User: What surface of the colicin immunity protein does this nanobody cover?

Model: It covers a mostly helical face and a neighbouring loop, where hydrophobic side chains lie among acidic ones. Every structure and outcome here is a computational prediction, with nothing measured.

User: These are the sequences, numbered sequentially along each chain rather than by an antibody scheme.

Target: MSIYLKDYIDSFIEKKITADEFADSYMSKWKCERDGNLLEKDEDHLSELLSSTFCLADMYNPDDDREEYELNEDQLRDGINKLVLDYLTKK

Starting nanobody: QVQLVETGGGLVQAGGSLRLSCAASGRTYSGLIMAWFRQAPGTEREFVALILAGVIPHYADSVKGRFVISRDNDKNMAYLQMNSLKSEDTAIYYCGAIEASGGRDPFNPDRYLYWGQGTQVTVSS

Each step changes the incumbent, the best design so far. What happens with S30Y and L52R? The binder's Ser30, in CDR1, rests on target Glu48, and its Leu52, in CDR2, on target Met59.

Model: The variant scores far below the incumbent, with no reliable binding pose. Tyrosine adds bulk and arginine brings charge to a hydrophobic contact; either could be responsible.

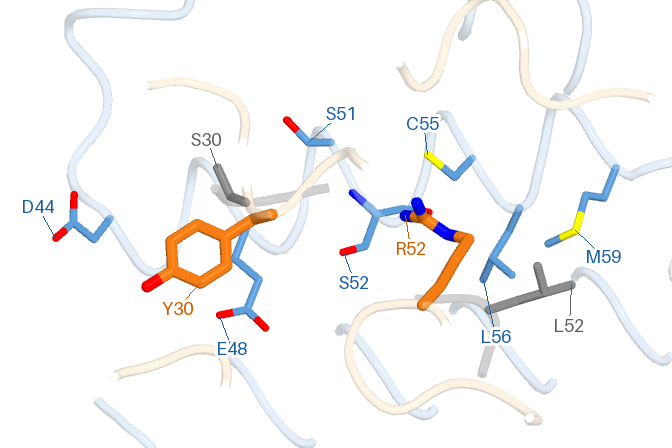
S30Y and L52R near target Glu48 and Met59, with old side chains gray, new ones orange and target residues blue. The close-ups each come from a single predicted structure, whose polar contacts are dashed; only those that persist from model to model count as bonds in the text.

User: What about G31E with D105L? Binder Gly31 and CDR3's Asp105 make backbone hydrogen bonds to target Ser51 and Tyr69, respectively.

Model: Binding is predicted to be worse. Glu31 lies against target Ser51, Ser52 and Cys55 and hydrogen-bonds to Ser52, but sits near the target's negative Glu48. Leu105 packs against Tyr69 without the hydrogen bond. Repulsion and lost bonds may outweigh the gains.

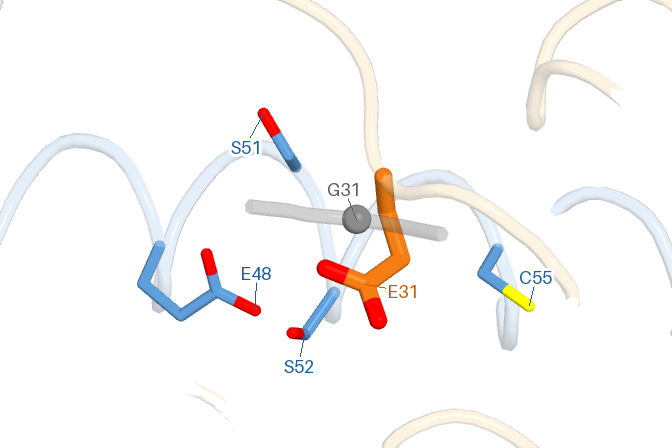
G31E beside target Glu48, Ser51, Ser52 and Cys55.

User: And S30R with A53H? Binder Ser30 touches target Glu48, while CDR2's Ala53 nestles against target Ser52, Cys55 and Leu56.

Model: This scores far below the incumbent, and no dependable pose emerges. Arginine could in principle pair with Glu48, but both replacements are much larger, so crowding is plausible.

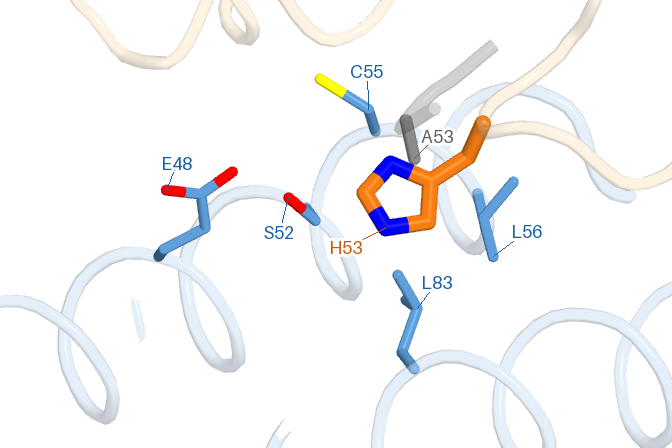
A53H among target Ser52, Cys55, Leu56 and Leu83.

User: Suppose S30F and L52T replace the binder residues touching target Glu48 and Met59?

Model: Predicted binding is far worse, and the placement is uncertain. A large residue at binder position 30 may again be awkward, though threonine also offers Met59 less hydrophobic surface than leucine.

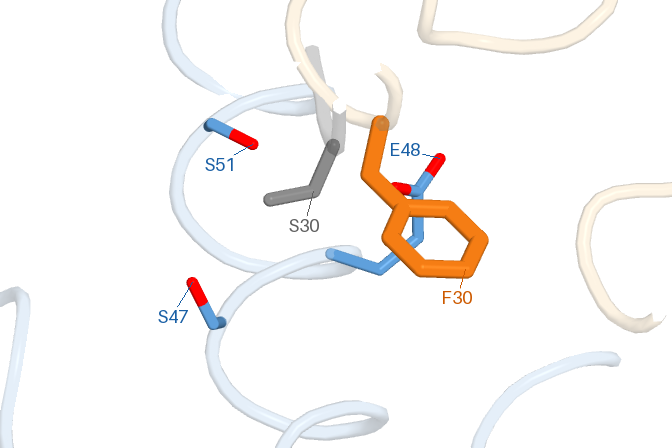
S30F, overlaid on the incumbent's pose, near target Ser47, Glu48 and Ser51.

User: How do L52Y and S101R fare? Binder Leu52 meets target Met59, and CDR3's Ser101 leans on target Phe54.

Model: They score far below the incumbent, leaving no trustworthy pose. Each puts a bigger side chain against the target's helix, which may lack room for it.

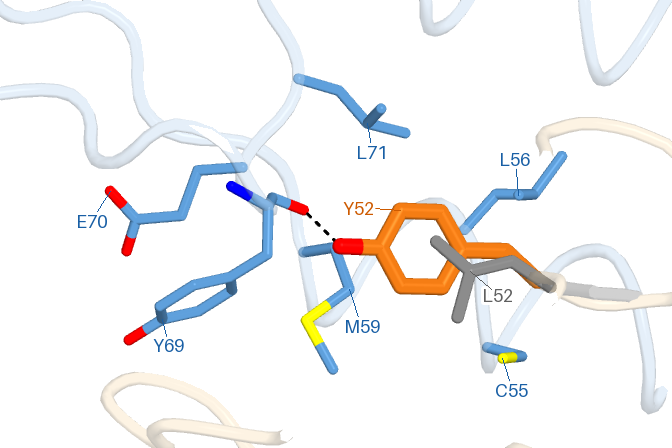
L52Y near target Leu56, Met59 and Tyr69.

User: Within CDR3, what about R104F and F107K? Binder Arg104 forms a salt bridge with target Glu70, and Phe107 lies against target Glu68 and Tyr69.

Model: The pair is predicted to bind worse. Phe104 only grazes target Met59, and Lys107 keeps Tyr69 without pairing with Glu68. Elsewhere, binder Ile56 gains target Leu56 and binder His58 hydrogen-bonds to Glu68's backbone, but binder Asp61 nears that like charge and Ser101 leaves target Phe54. Losing the salt bridge probably contributes.

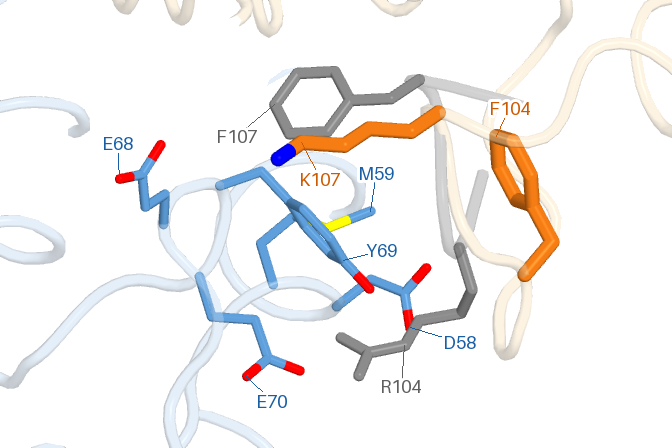
R104F and F107K near target Met59, Glu68, Tyr69 and Glu70.

User: Consider Y29L with R104N. Binder Tyr29, in CDR1, has no stable target contact, while Arg104 pairs with target Glu70.

Model: This step lands far below the incumbent. Leu29 still has no lasting contact, and Asn104 merely brushes target Met59 and Tyr69. Binder Ser101 trades target Phe54 for a backbone hydrogen bond to target Asp58. The missing charge pair is again suspect, but the contacts don't explain so large a drop.

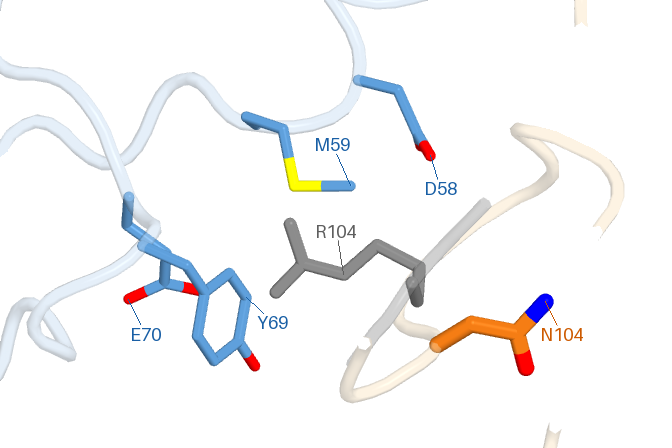
R104N near target Met59, Tyr69 and Glu70.

User: What do G31N and A53L do? Binder Gly31 bonds to target Ser51 through its backbone, and Ala53 sits against target Ser52, Cys55 and Leu56.

Model: The design is predicted to bind far worse and has no convincing pose. Leucine may overfill the space that alanine occupies, although the changes aren't separated.

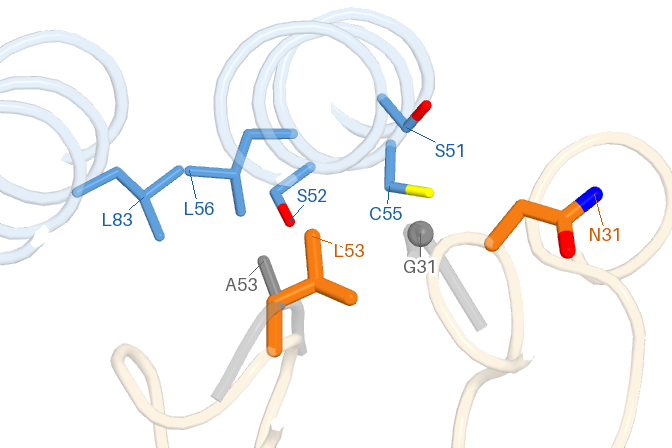
A53L and G31N near target Ser51, Ser52, Cys55 and Leu56.

User: And A53P with R104I, at that same binder alanine and the arginine paired with target Glu70?

Model: The result scores far below the incumbent, with its position on the target unresolved. Proline could distort CDR2, and isoleucine cannot make a salt bridge.

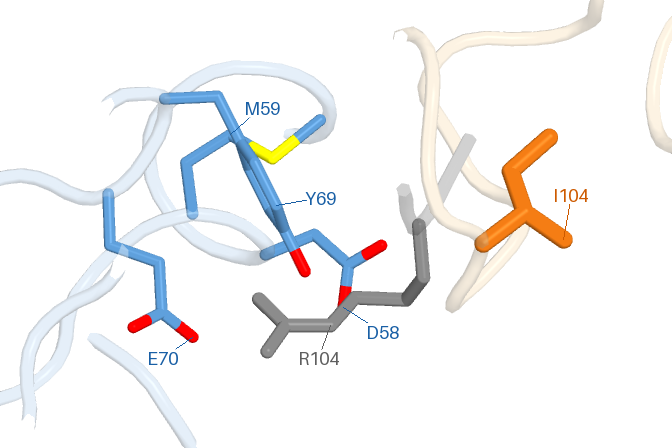
R104I, overlaid on the incumbent's pose, near target Met59, Tyr69 and Glu70.

User: What about L52V with S101R, where the binder touches target Met59 and Phe54?

Model: Far worse binding is predicted, again without a credible pose. Both failures with S101R suggest that arginine fits poorly there, but each also replaces binder Leu52, and valine may fall short of Met59.

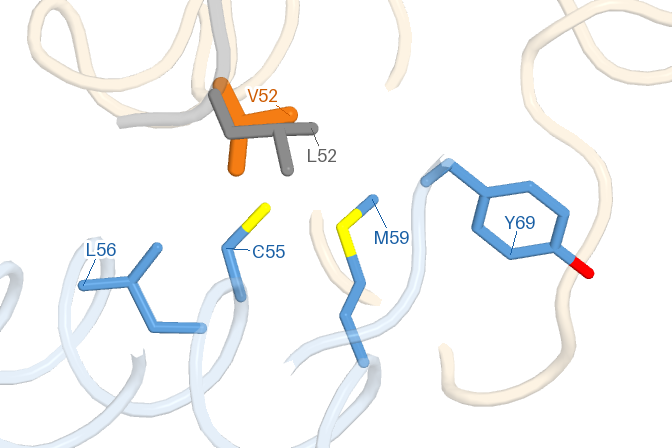
L52V near target Cys55, Leu56 and Met59.

User: In CDR1, how about G31R and I33L? Binder Gly31 has its backbone bond to target Ser51, and Ile33 touches target Cys55.

Model: The variant scores below the incumbent. Arg31 rests on Ser51 without the hydrogen bond, while Leu33 leaves Cys55 and only skims target Met59. Two close contacts seem to have been exchanged for looser ones.

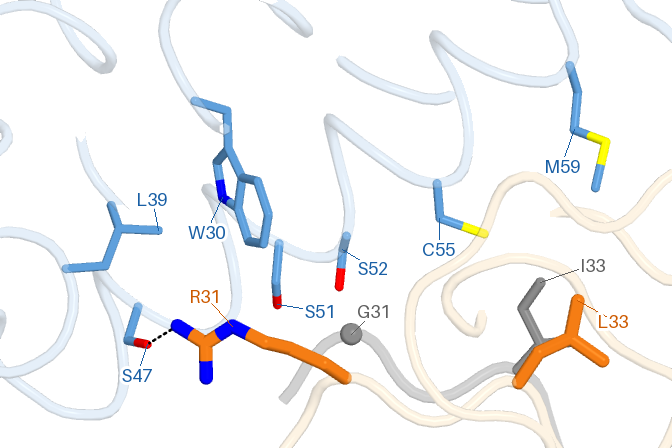
G31R and I33L near target Ser51, Cys55 and Met59.

User: What follows from S30D and S101G? Binder Ser30 lies on target Glu48, and Ser101 on target Phe54.

Model: This is predicted to bind better and becomes the incumbent, carrying both changes forward. Asp30 lightly touches target Trp30, Gly101 makes a backbone hydrogen bond to target Asp58, and binder Asp105 now packs against target Tyr69. Glycine may let CDR3 settle closer, though neither change is tested alone.

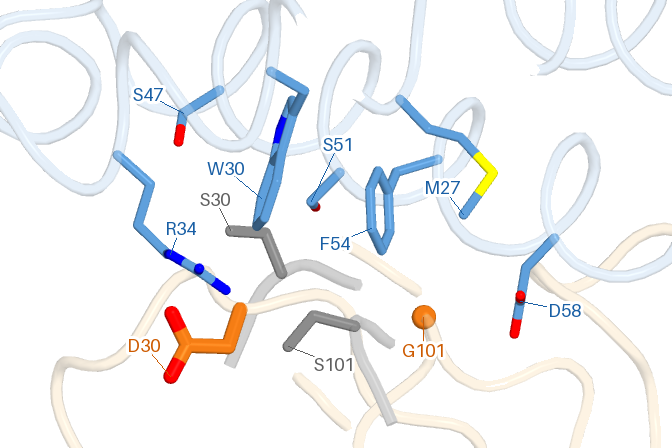
S30D and S101G near target Trp30, Phe54 and Asp58.

User: From there, what about L52I and A53H? Binder Leu52 contacts target Met59, and Ala53 now meets target Ser52, Leu56 and Leu83.

Model: The design falls far below the incumbent and lacks a reliable pose. Every replacement of binder Ala53 has gone this way, suggesting a tight space, although each had a companion change.

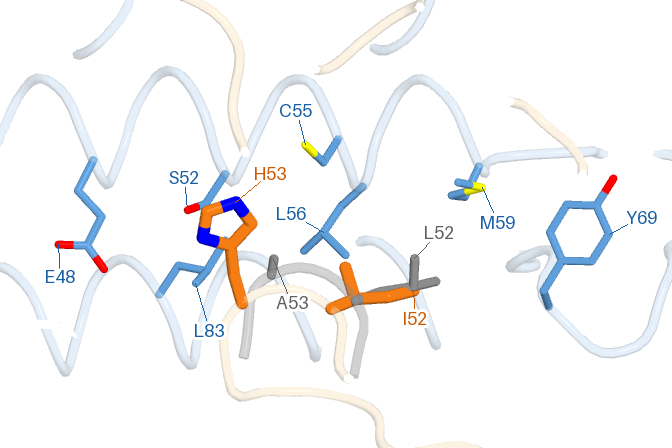
L52I and A53H near target Ser52, Leu56, Met59 and Leu83.

User: And G31N with G103R? Binder Gly31 now just grazes target Trp30, Ser51 and Cys55, while CDR3's Gly103 has a backbone hydrogen bond to target Asp58.

Model: The pair scores above the incumbent and replaces it, so both changes stay. Arg103 keeps that bond, adds hydrogen bonds to the backbones of target Asp58 and Tyr60, and forms a salt bridge with target Glu70. Asn31 packs against target Trp30, and binder Tyr29 gains target Arg34 and Leu39. Arginine's reach and charge seem well suited to this acidic patch, but CDR1 may share the credit. G31N's earlier failure now points more toward its partner, A53L.

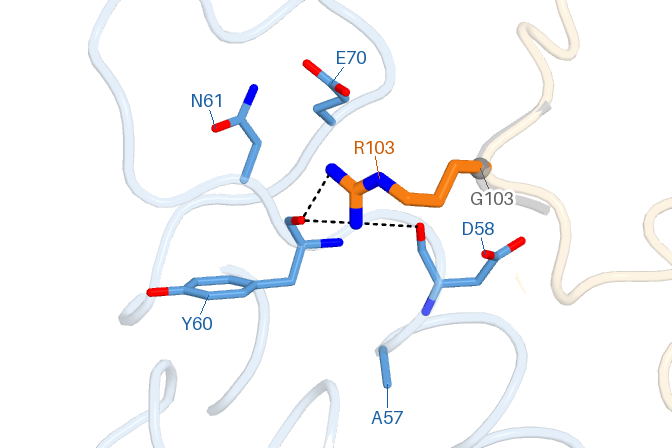
G103R near target Asp58, Tyr60 and Glu70.

User: How about I33L with G54T? Binder Ile33 now only brushes target Met59, and CDR2's Gly54 has no consistent contact.

Model: Predicted binding is far worse. Leu33 still brushes Met59 and Thr54 makes slight contact with target Ser52 and Leu83, while binder Tyr29 loses target Trp30, Arg34 and Leu39. Either change might shift the loops enough to pull that tyrosine away.

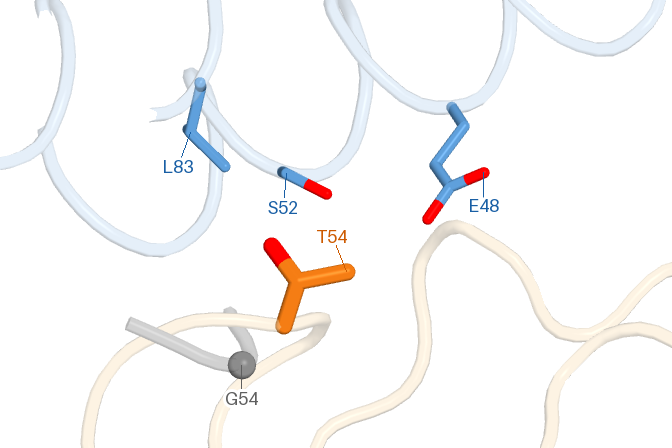
G54T near target Glu48, Ser52 and Leu83.

User: What happens with L52I and F107Y? Binder Leu52 rests on target Met59, and Phe107 on target Glu68 and Tyr69.

Model: They score below the incumbent. Ile52 touches target Leu56 as well as Met59, while Tyr107 retains only Tyr69. Binder Ile33 and His58 gain packing, but the framework's Asn73 loses its hydrogen bond to target Ser52, so extra packing apparently doesn't compensate. Since a pose survives with L52I, A53H looks the likelier culprit in their earlier pairing.

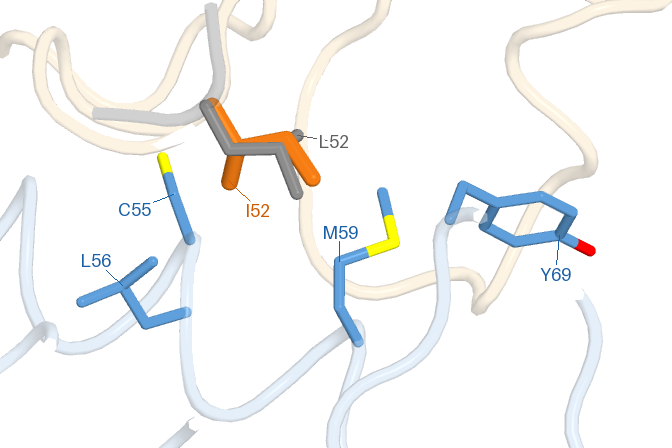
L52I near target Leu56, Met59 and Tyr69.

User: And P57T with D110N? Neither binder residue, in CDR2 and CDR3 respectively, keeps a target contact.

Model: This variant is predicted to bind worse. The new residues also stay off the target. Binder His58 gains target Glu68 and Tyr69, but Val55 leaves target Gly79, Asn73 loses its bond to target Ser52, and Asp74 its salt bridge to target Lys90. The effect is presumably indirect, through loop shape.

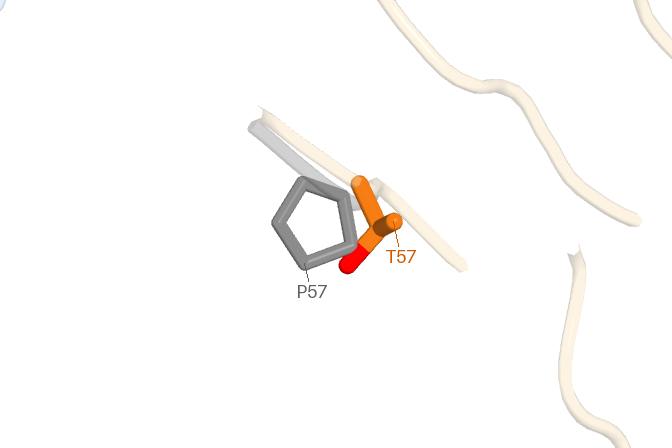
P57T, with no target residue close enough to be drawn.

User: Which design is best overall?

Model: The one carrying S30D, G31N, S101G and G103R. It scores far above the start, and its interface is confidently predicted.

Final nanobody: QVQLVETGGGLVQAGGSLRLSCAASGRTYDNLIMAWFRQAPGTEREFVALILAGVIPHYADSVKGRFVISRDNDKNMAYLQMNSLKSEDTAIYYCGAIEAGGRRDPFNPDRYLYWGQGTQVTVSS

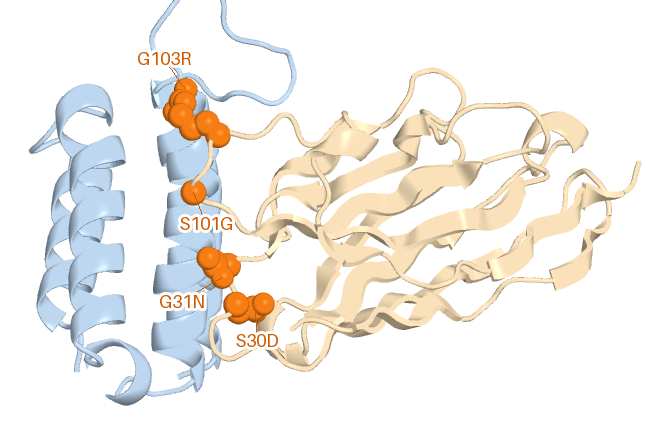
The final complex, with the target pale blue, the binder pale orange and changed side chains as orange spheres.

User: So what does this target want from a binder?

Model: In CDR2, the predictions favor fitted hydrophobic side chains: Leu52 on target Met59, a small Ala53 against target Ser52, Leu56 and Leu83, Val55 on target Leu56, Gly79, Lys82 and Leu83, and Ile56 on target Leu71.

In CDR3, they favor small residues at 100 and 101 near target Asp58, Arg103 reaching target Glu70, and Asp105, Pro106 and Phe107 around target Tyr69. In CDR1, Tyr29 and Asn31 cover target Trp30, with a compact residue at 30; aspartate is tolerated there despite nearby target Glu48. Framework Asn73 and Asp74 add polar links to target Ser52 and Lys90.

The predictions argue against bulk at binder positions 30, 53 and 101, long charged side chains at 31, and replacing Ile33, Leu52, Arg104 or Phe107. Even residues without contacts deserve care. Because every change came in a pair, these preferences for individual positions remain inferences.